Client: An arginine stands out on one helix of my target, a charged side chain beside a greasy leucine. The protein is nicotinamide-nucleotide amidase from Microbacteriaceae, possibly just one domain of it.

The target sequence: MDVVEALAERAQERGARLAVAESLTCGLLASTIGKGASAQEWFAGGVICYALDVKERLLGLEPGTDPCSPQCAEQLARGVRRLIVADIAVSVTGVGGPDPSDGHPPGTVYVGWADDTGTGHRALALDTDDPGEVLEASVEAALDVFLDRLG

My starting minibinder, 72 residues long: SDSFEELIDAIQEFPKSYRRNDGKFDEDLLAKLEEKAEDFNEEYKDKYFVQLELNKDKDGKFPIIIFRPANN

The two are predicted to dock like this:
């Protein structure tokens, strides 16, 4: 069973609504989730945004927060959970490469999550500067985080 | 409040009505969301473009809200 099939099955079993906030993955996470069976019944949608001031105003990111940090990832997940009115939300931020950004090497990725218990994150330090590889690994990690929070 | 705040308010009203309406689109709230997206795009035309993608099927369940840089 692939990860998206597992996600669809478990979200439906839990009656959970899922949302995403994407910066690094630029809609790839949402499009991957949207292929899941009956996604319209459990996928609540999401937000794709790059600009720091949009993250601050739309998703409530605290001004001055490093956009490539676990704190940012957790805040974006919390923000989109509130905005979309979801049960569980996941965010993806980081540096896809090939160049560093904001003082962080390529492959620095944080996956944030938010649910009724609070927030948290998973840190990835991918040993690659290939943007395609970073994006693929980031999507896989985000799906794994959703499955972990669904239980 | 500016068009950014009005867009946020419209986004948050859509899921509340959706849950109360047993998952069906509220066409008046959808039209309001589209109107506020147009207002945002006019005010922020030098910086941003918001795009609404609605995954419409028979149940009409969710928007994907895309904020990207303004294009020509």
């Amino acid at each position: 069973m692939d990860v998206v099939e597992a996600l669809a099955e478990r979200a439906q079993e839990r009656g959970a609504r899922l949302a995403v906030a994407e910066s690094l993955t630029c809609g790839l996470l949402a499009s991957t989730i949207g292929k899941g069976a009956s996604a319209q019944e459990w996928f609540a949608g999401g937000v794709i945004c790059y600009a720091l001031d949009v993250k601050e105003r739309l998703l409530g990111l605290e001004p001055g927060t490093d956009p490539c940090s676990p704190q940012c990832a957790e805040q974006l997940a919390r923000g989109v959970r509130r905005l979309i009115v979801a049960d569980i939300a996941v965010s993806v931020t980081g540096v896809g490469g090939p160049d560093p950004s904001d003082g962080h090497p390529p492959g620095t990725v944080y996956v944030g999550w938010a649910d009724d218990t609070g927030t948290g994150h998973r840190a990835l330090a991918l040993d690659t500067d290939d943007p395609g590889e970073v994006l693929e690994a980031s999507v896989e990690a985000a799906l794994d985080v959703f499955l972990d929070r669904l239980g | 409040s500016d068009s950014f705040e009005e867009l946020i308010d419209a986004i948050q009203e859509f899921p509340k009505s959706y849950r109360r309406n047993d998952g069906k689109f509220d066409e008046d709230l959808l039209a309001k969301l589209e109107e506020k997206a147009e207002d945002f795009n006019e005010e922020y035309k030098d910086k941003y473009f918001v795009q609404l993608e609605l995954n419409k099927d028979k149940d009409g369940k969710f928007p994907i809200i895309i904020f990207r840089p303004a294009n020509n």

Consultant: All structures and binding effects here are predicted, and none is measured.

Client: What happens with glutamine 12 to methionine in the binder's first helix, plus tyrosine 48 to valine in its first strand?

Consultant: The variant ranks lower than its parent, the best design so far, which here is the start. Neither has a reliable placement on the target, so contacts cannot explain the drop.

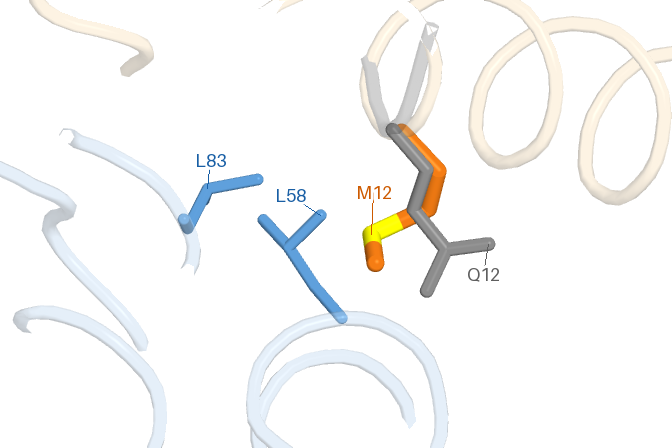
Glutamine 12 to methionine near target Leu58 and Leu83, with the old side chain gray, the new one orange and target residues blue. The close-ups each come from a single predicted structure, whose polar contacts are dashed; the text goes by what most predictions agree on, which may be fewer bonds.

Client: And isoleucine 11 to methionine in that helix, with lysine 61 to asparagine in a loop?

Consultant: This pair ranks lower. The binding position stays uncertain, and neither substitution can be singled out.

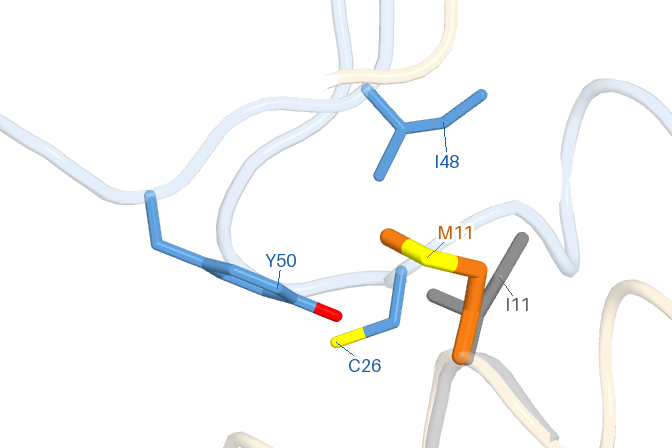
Isoleucine 11 to methionine, with target Cys26, Ile48 and Tyr50.

Client: What about aspartate 57 to phenylalanine in a loop, with isoleucine 64 to valine in the second strand?

Consultant: The ranking is essentially unchanged, so the parent stays. Exchanging a charge for a ring while trimming the strand residue yields no settled pose.

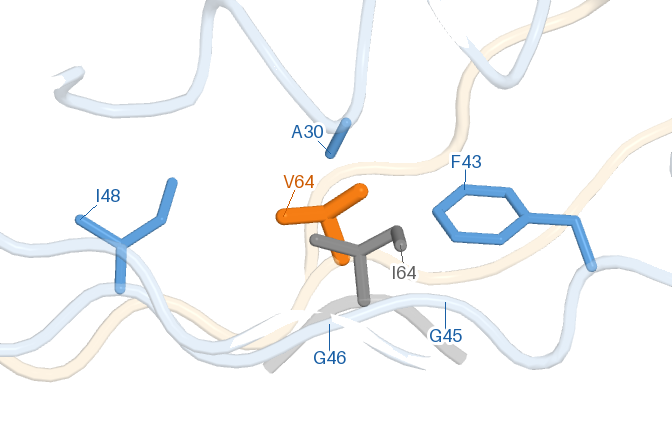
Isoleucine 64 to valine, with target Ala30, Phe43, Gly45, Gly46 and Ile48.

Client: Phenylalanine 4 to glutamine in the first helix, with isoleucine 65 to tyrosine in the second strand?

Consultant: That ranks lower. Both substitutions add polarity, but there is no dependable interface to interpret.

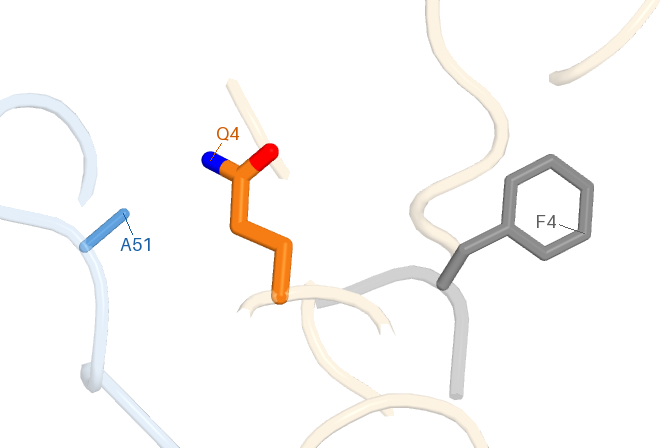
Phenylalanine 4 to glutamine, with target Ala51.

Client: How does isoleucine 65 to histidine do alone?

Consultant: It ranks lower, again without a trustworthy pose. Isoleucine suits strands, so the cost may lie in the binder's own fold.

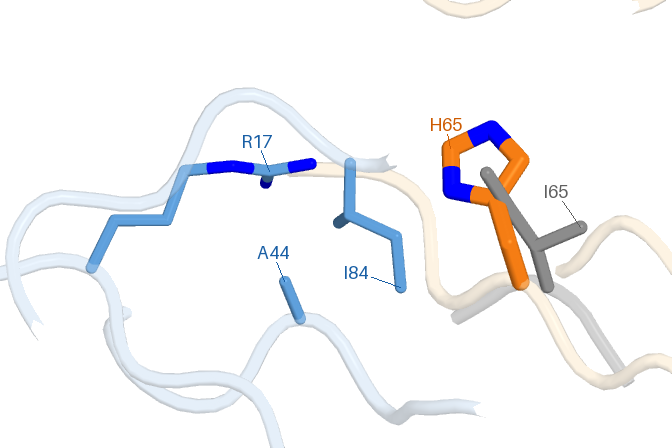
Isoleucine 65 to histidine, with target Arg17, Ala44 and Ile84.

Client: Phenylalanine 4 to alanine, with lysine 47 to glutamate in a loop?

Consultant: The variant ranks lower. It removes a ring and reverses a charge, but its placement is too doubtful to say which matters.

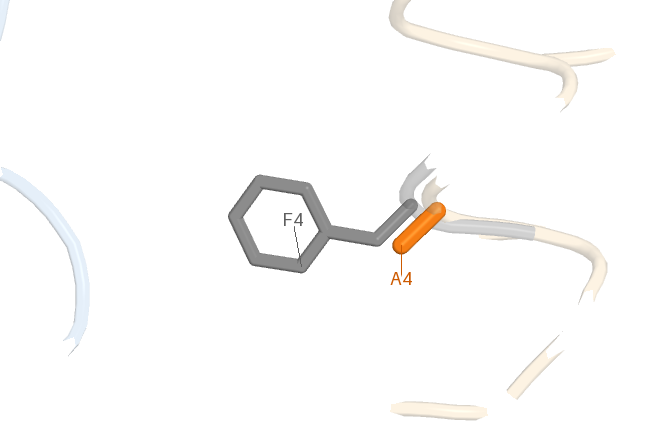
Phenylalanine 4 to alanine, with no target residue near enough to draw.

Client: And isoleucine 65 to threonine?

Consultant: Threonine ranks lower too, with the pose unresolved. It keeps isoleucine's branching, so the common problem with tyrosine, histidine and threonine may be their polarity.

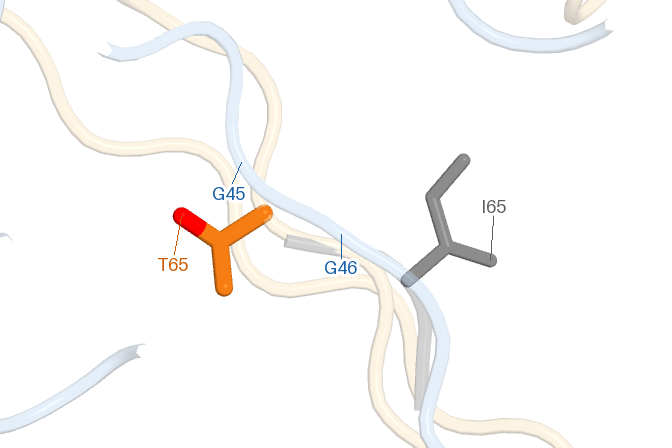
Isoleucine 65 to threonine, with target Gly45 and Gly46.

Client: Glutamate 5 to arginine and glutamine 12 to leucine, both in the first helix?

Consultant: Together they rank lower. No credible contacts explain why, and the start remains the parent.

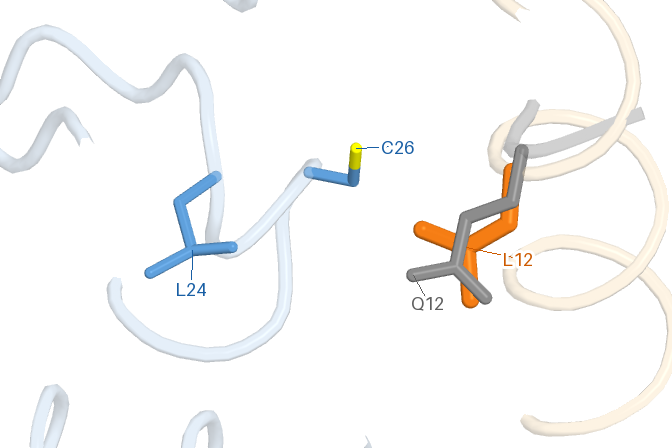
Glutamine 12 to leucine, with target Leu24 and Cys26.

Client: Glutamine 12 to tyrosine, with glycine 60 to aspartate in a loop?

Consultant: This ranks far higher and becomes the parent. A defined pose appears, in which binder Tyr12 rests against target Leu58 and Leu83 and hydrogen-bonds to the Leu58 backbone. The backbone of binder Asp60 hydrogen-bonds to target Arg17. Tyrosine plausibly suits this spot by offering a ring for the leucines and a hydroxyl for the backbone, but the gain belongs to the pair.

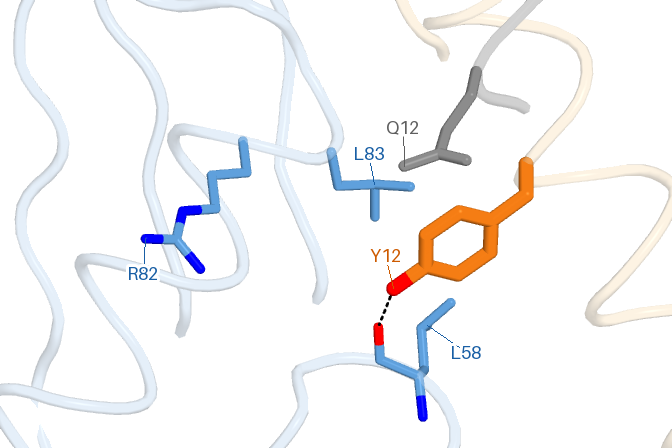
Glutamine 12 to tyrosine, with target Leu58, Arg82 and Leu83.

Client: What does proline 15 to glutamine do in the first helix?

Consultant: It ranks higher and is carried forward. Pro15 lay against target Leu83, whereas Gln15 meets Ile84 in a shifted pose. Binder Ile11 and Tyr12 leave target Leu58, giving up the tyrosine's hydrogen bond, while binder Tyr12, Tyr18 and Arg19 gain packing with target Val85, Ala44 and Arg17, respectively. Proline lacks the amide hydrogen a helix uses, so removing it may let this helix settle better.

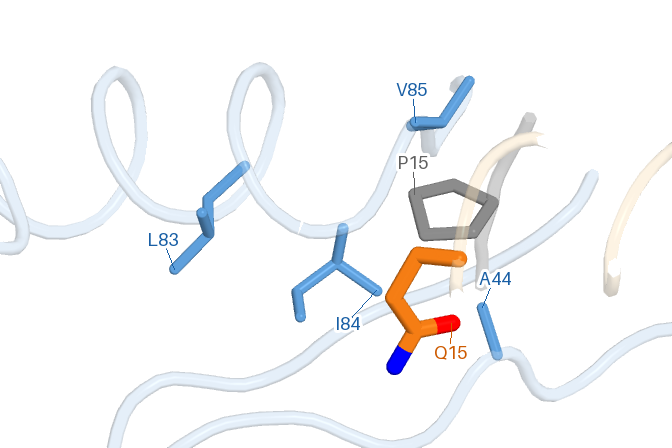
Proline 15 to glutamine, with target Ala44, Leu83, Ile84 and Val85.

Client: Phenylalanine 4 to leucine, with glutamine 15 to arginine?

Consultant: That variant ranks far lower. Binder Phe4 covered target Val54, Arg57 and Leu58, but leucine only grazes Leu58. Arg15 trades packing against target Ile84 for Ala44 and hydrogen-bonds to both backbones. The pose moves, creating some contacts and breaking others, including the salt bridge from binder Glu5 to target Arg57. Losing the broad ring may outweigh the new bonds, though neither substitution is isolated.

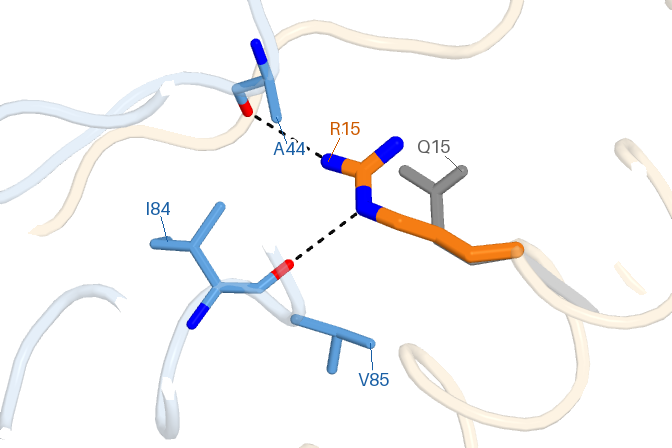
Glutamine 15 to arginine, with target Ala44, Ile84 and Val85.

Client: Tyrosine 18 to threonine in the first helix, with aspartate 22 to lysine in the following loop?

Consultant: These rank higher, giving a new parent. Tyr18 leaned on target Ala44, while Thr18 just brushes Arg17. Asp22 skimmed target Gln40, and Lys22 only skims Arg17, Gln40 and Glu41. Elsewhere, binder Tyr12 loses target Leu83, but target Gln40 gains a hydrogen bond with the binder's Gly23 backbone and packing from its Asp60. The benefit may come from better seated loops, or from a positive charge near target Glu41.

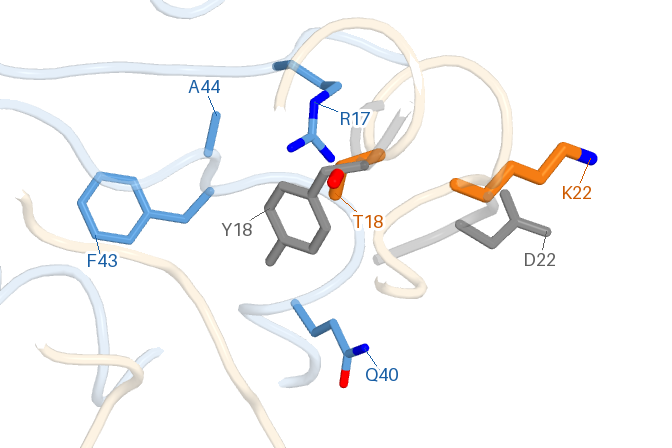
Tyrosine 18 to threonine and aspartate 22 to lysine, with target Arg17, Gln40, Phe43 and Ala44.

Client: Proline 63 to valine just before the second strand, with isoleucine 66 to leucine within it?

Consultant: It ranks about level, and neither is kept. Position 63 retains its backbone bond to target Gly46, and position 66 still lies against Ile48, which may explain the tolerance. Binder Gln15 switches its hydrogen bonding from target Ala44 to Arg17, binder Lys61 loses its bond to target Gln40, and binder Arg19 comes near the like charge of Arg17.

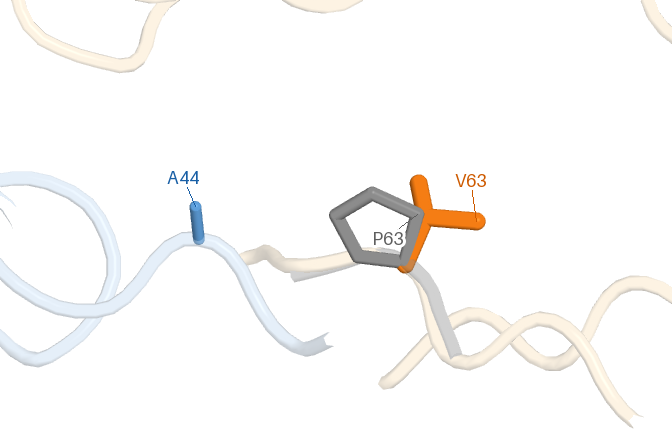
Proline 63 to valine, with target Ala44.

Client: Glutamate 5 to glutamine, with proline 69 to leucine in the second strand?

Consultant: The rank hardly moves, and the parent stays. Either residue at position 5 makes only glancing contact with target Arg57. Leu69 just reaches target Ala51, where proline had no consistent partner. Both positions seem peripheral in this parent.

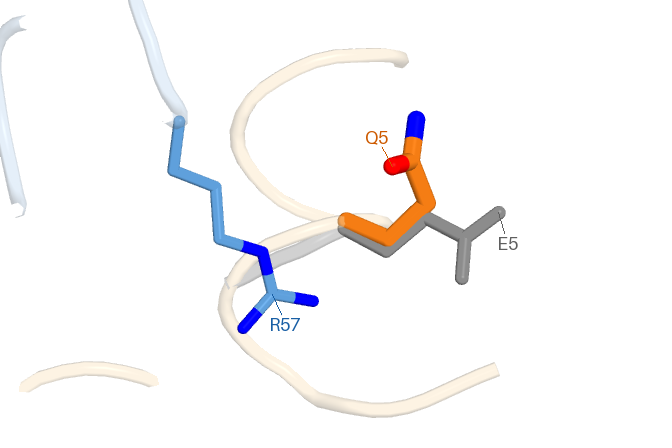
Glutamate 5 to glutamine, with target Arg57.

Client: What about isoleucine 64 to valine by itself?

Consultant: It roughly ties and is not adopted. Ile64 touches target Ala30, Gly45, Gly46 and Ile48, while valine keeps only Ile48. A smaller branched hydrophobe apparently suffices.

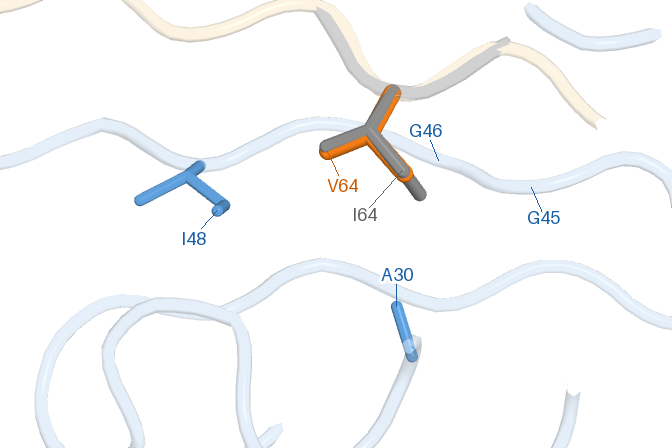
Isoleucine 64 to valine, with target Ala30, Gly45, Gly46 and Ile48.

Client: Tyrosine 12 to threonine, with glutamine 15 to serine?

Consultant: They rank about the same, leaving the parent in place. Position 12 exchanges packing against target Val85 for a hydrogen bond to the Leu83 backbone. Ser15 loses glutamine's bond to the target's Ala44 backbone but contacts Ile84 and Val85. Binder Lys16 replaces Arg19 against Val85, and binder Ile64 gains target Phe43. These replacements may compensate, so the tyrosine ring looks dispensable in this setting.

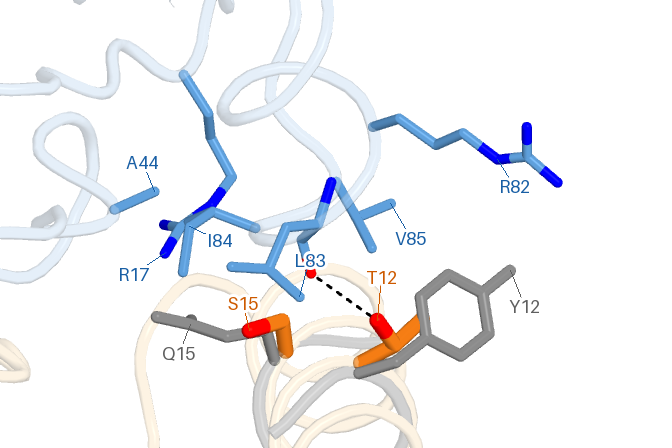
Glutamine 15 to serine and tyrosine 12 to threonine, with target Ala44, Leu83, Ile84 and Val85.

Client: Aspartate 2 to glutamine near the binder's amino terminus, with isoleucine 66 to leucine?

Consultant: This ranks lower. Asp2 formed a salt bridge with target Arg57, and neutral glutamine finds no lasting partner. Leu66 keeps the contact with target Ile48 and appears in an earlier level variant, so the lost charge pair is the likelier cause.

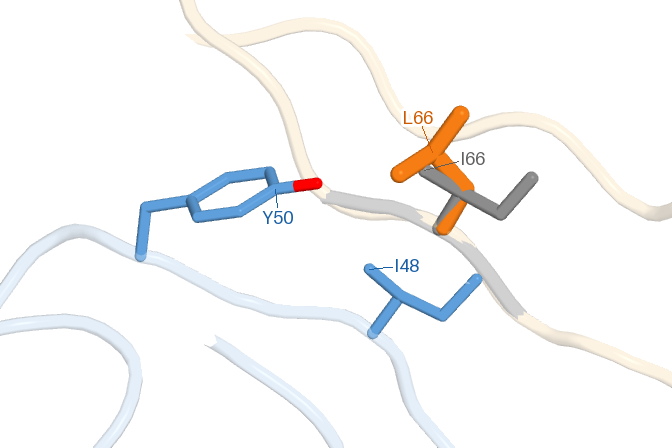
Isoleucine 66 to leucine, with target Ile48 and Tyr50.

Client: Which design is best overall?

Consultant: The one combining glutamine 12 to tyrosine, glycine 60 to aspartate, proline 15 to glutamine, tyrosine 18 to threonine and aspartate 22 to lysine. It ranks far higher than the start, with a confidently predicted interface.

Its sequence: SDSFEELIDAIYEFQKSTRRNKGKFDEDLLAKLEEKAEDFNEEYKDKYFVQLELNKDKDDKFPIIIFRPANN

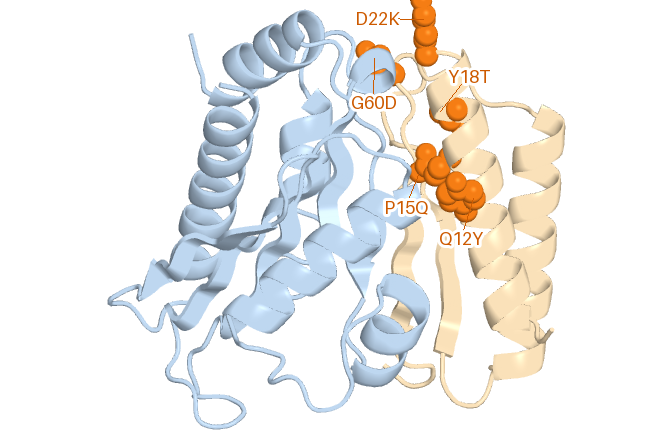
The final complex, with the target pale blue, the binder pale orange and side chains that differ from the start as orange spheres.

Client: So what does this target want from a binder?

Consultant: The predictions favor a strand paired with the target's own, flanked by a helix. The backbones of binder residues 63, 65 and 67 bond to target Gly46 and Ile48, while hydrophobic Phe62, Ile64, Ile66 and Phe67 pack alongside. Conservative swaps at 64 and 66 appear tolerated.

On the helix, they favor an aromatic ring at position 4 against target Val54, Arg57 and Leu58, supported by binder Ile8 and Ile11. Positions 12 and 15 accept uncharged, hydrogen-bonding side chains, large or small, near target Leu83 to Val85. Around the rim, binder Asp2, Arg19 and Lys47 pair with target Arg57, Asp87 and Asp53, and binder Gly23 and Asp60 hold target Gln40.

The predictions argue against proline at 15 and, in the starting design, polar residues at 65. On the weaker evidence of paired substitutions, they also discourage shrinking Phe4 or neutralizing Asp2.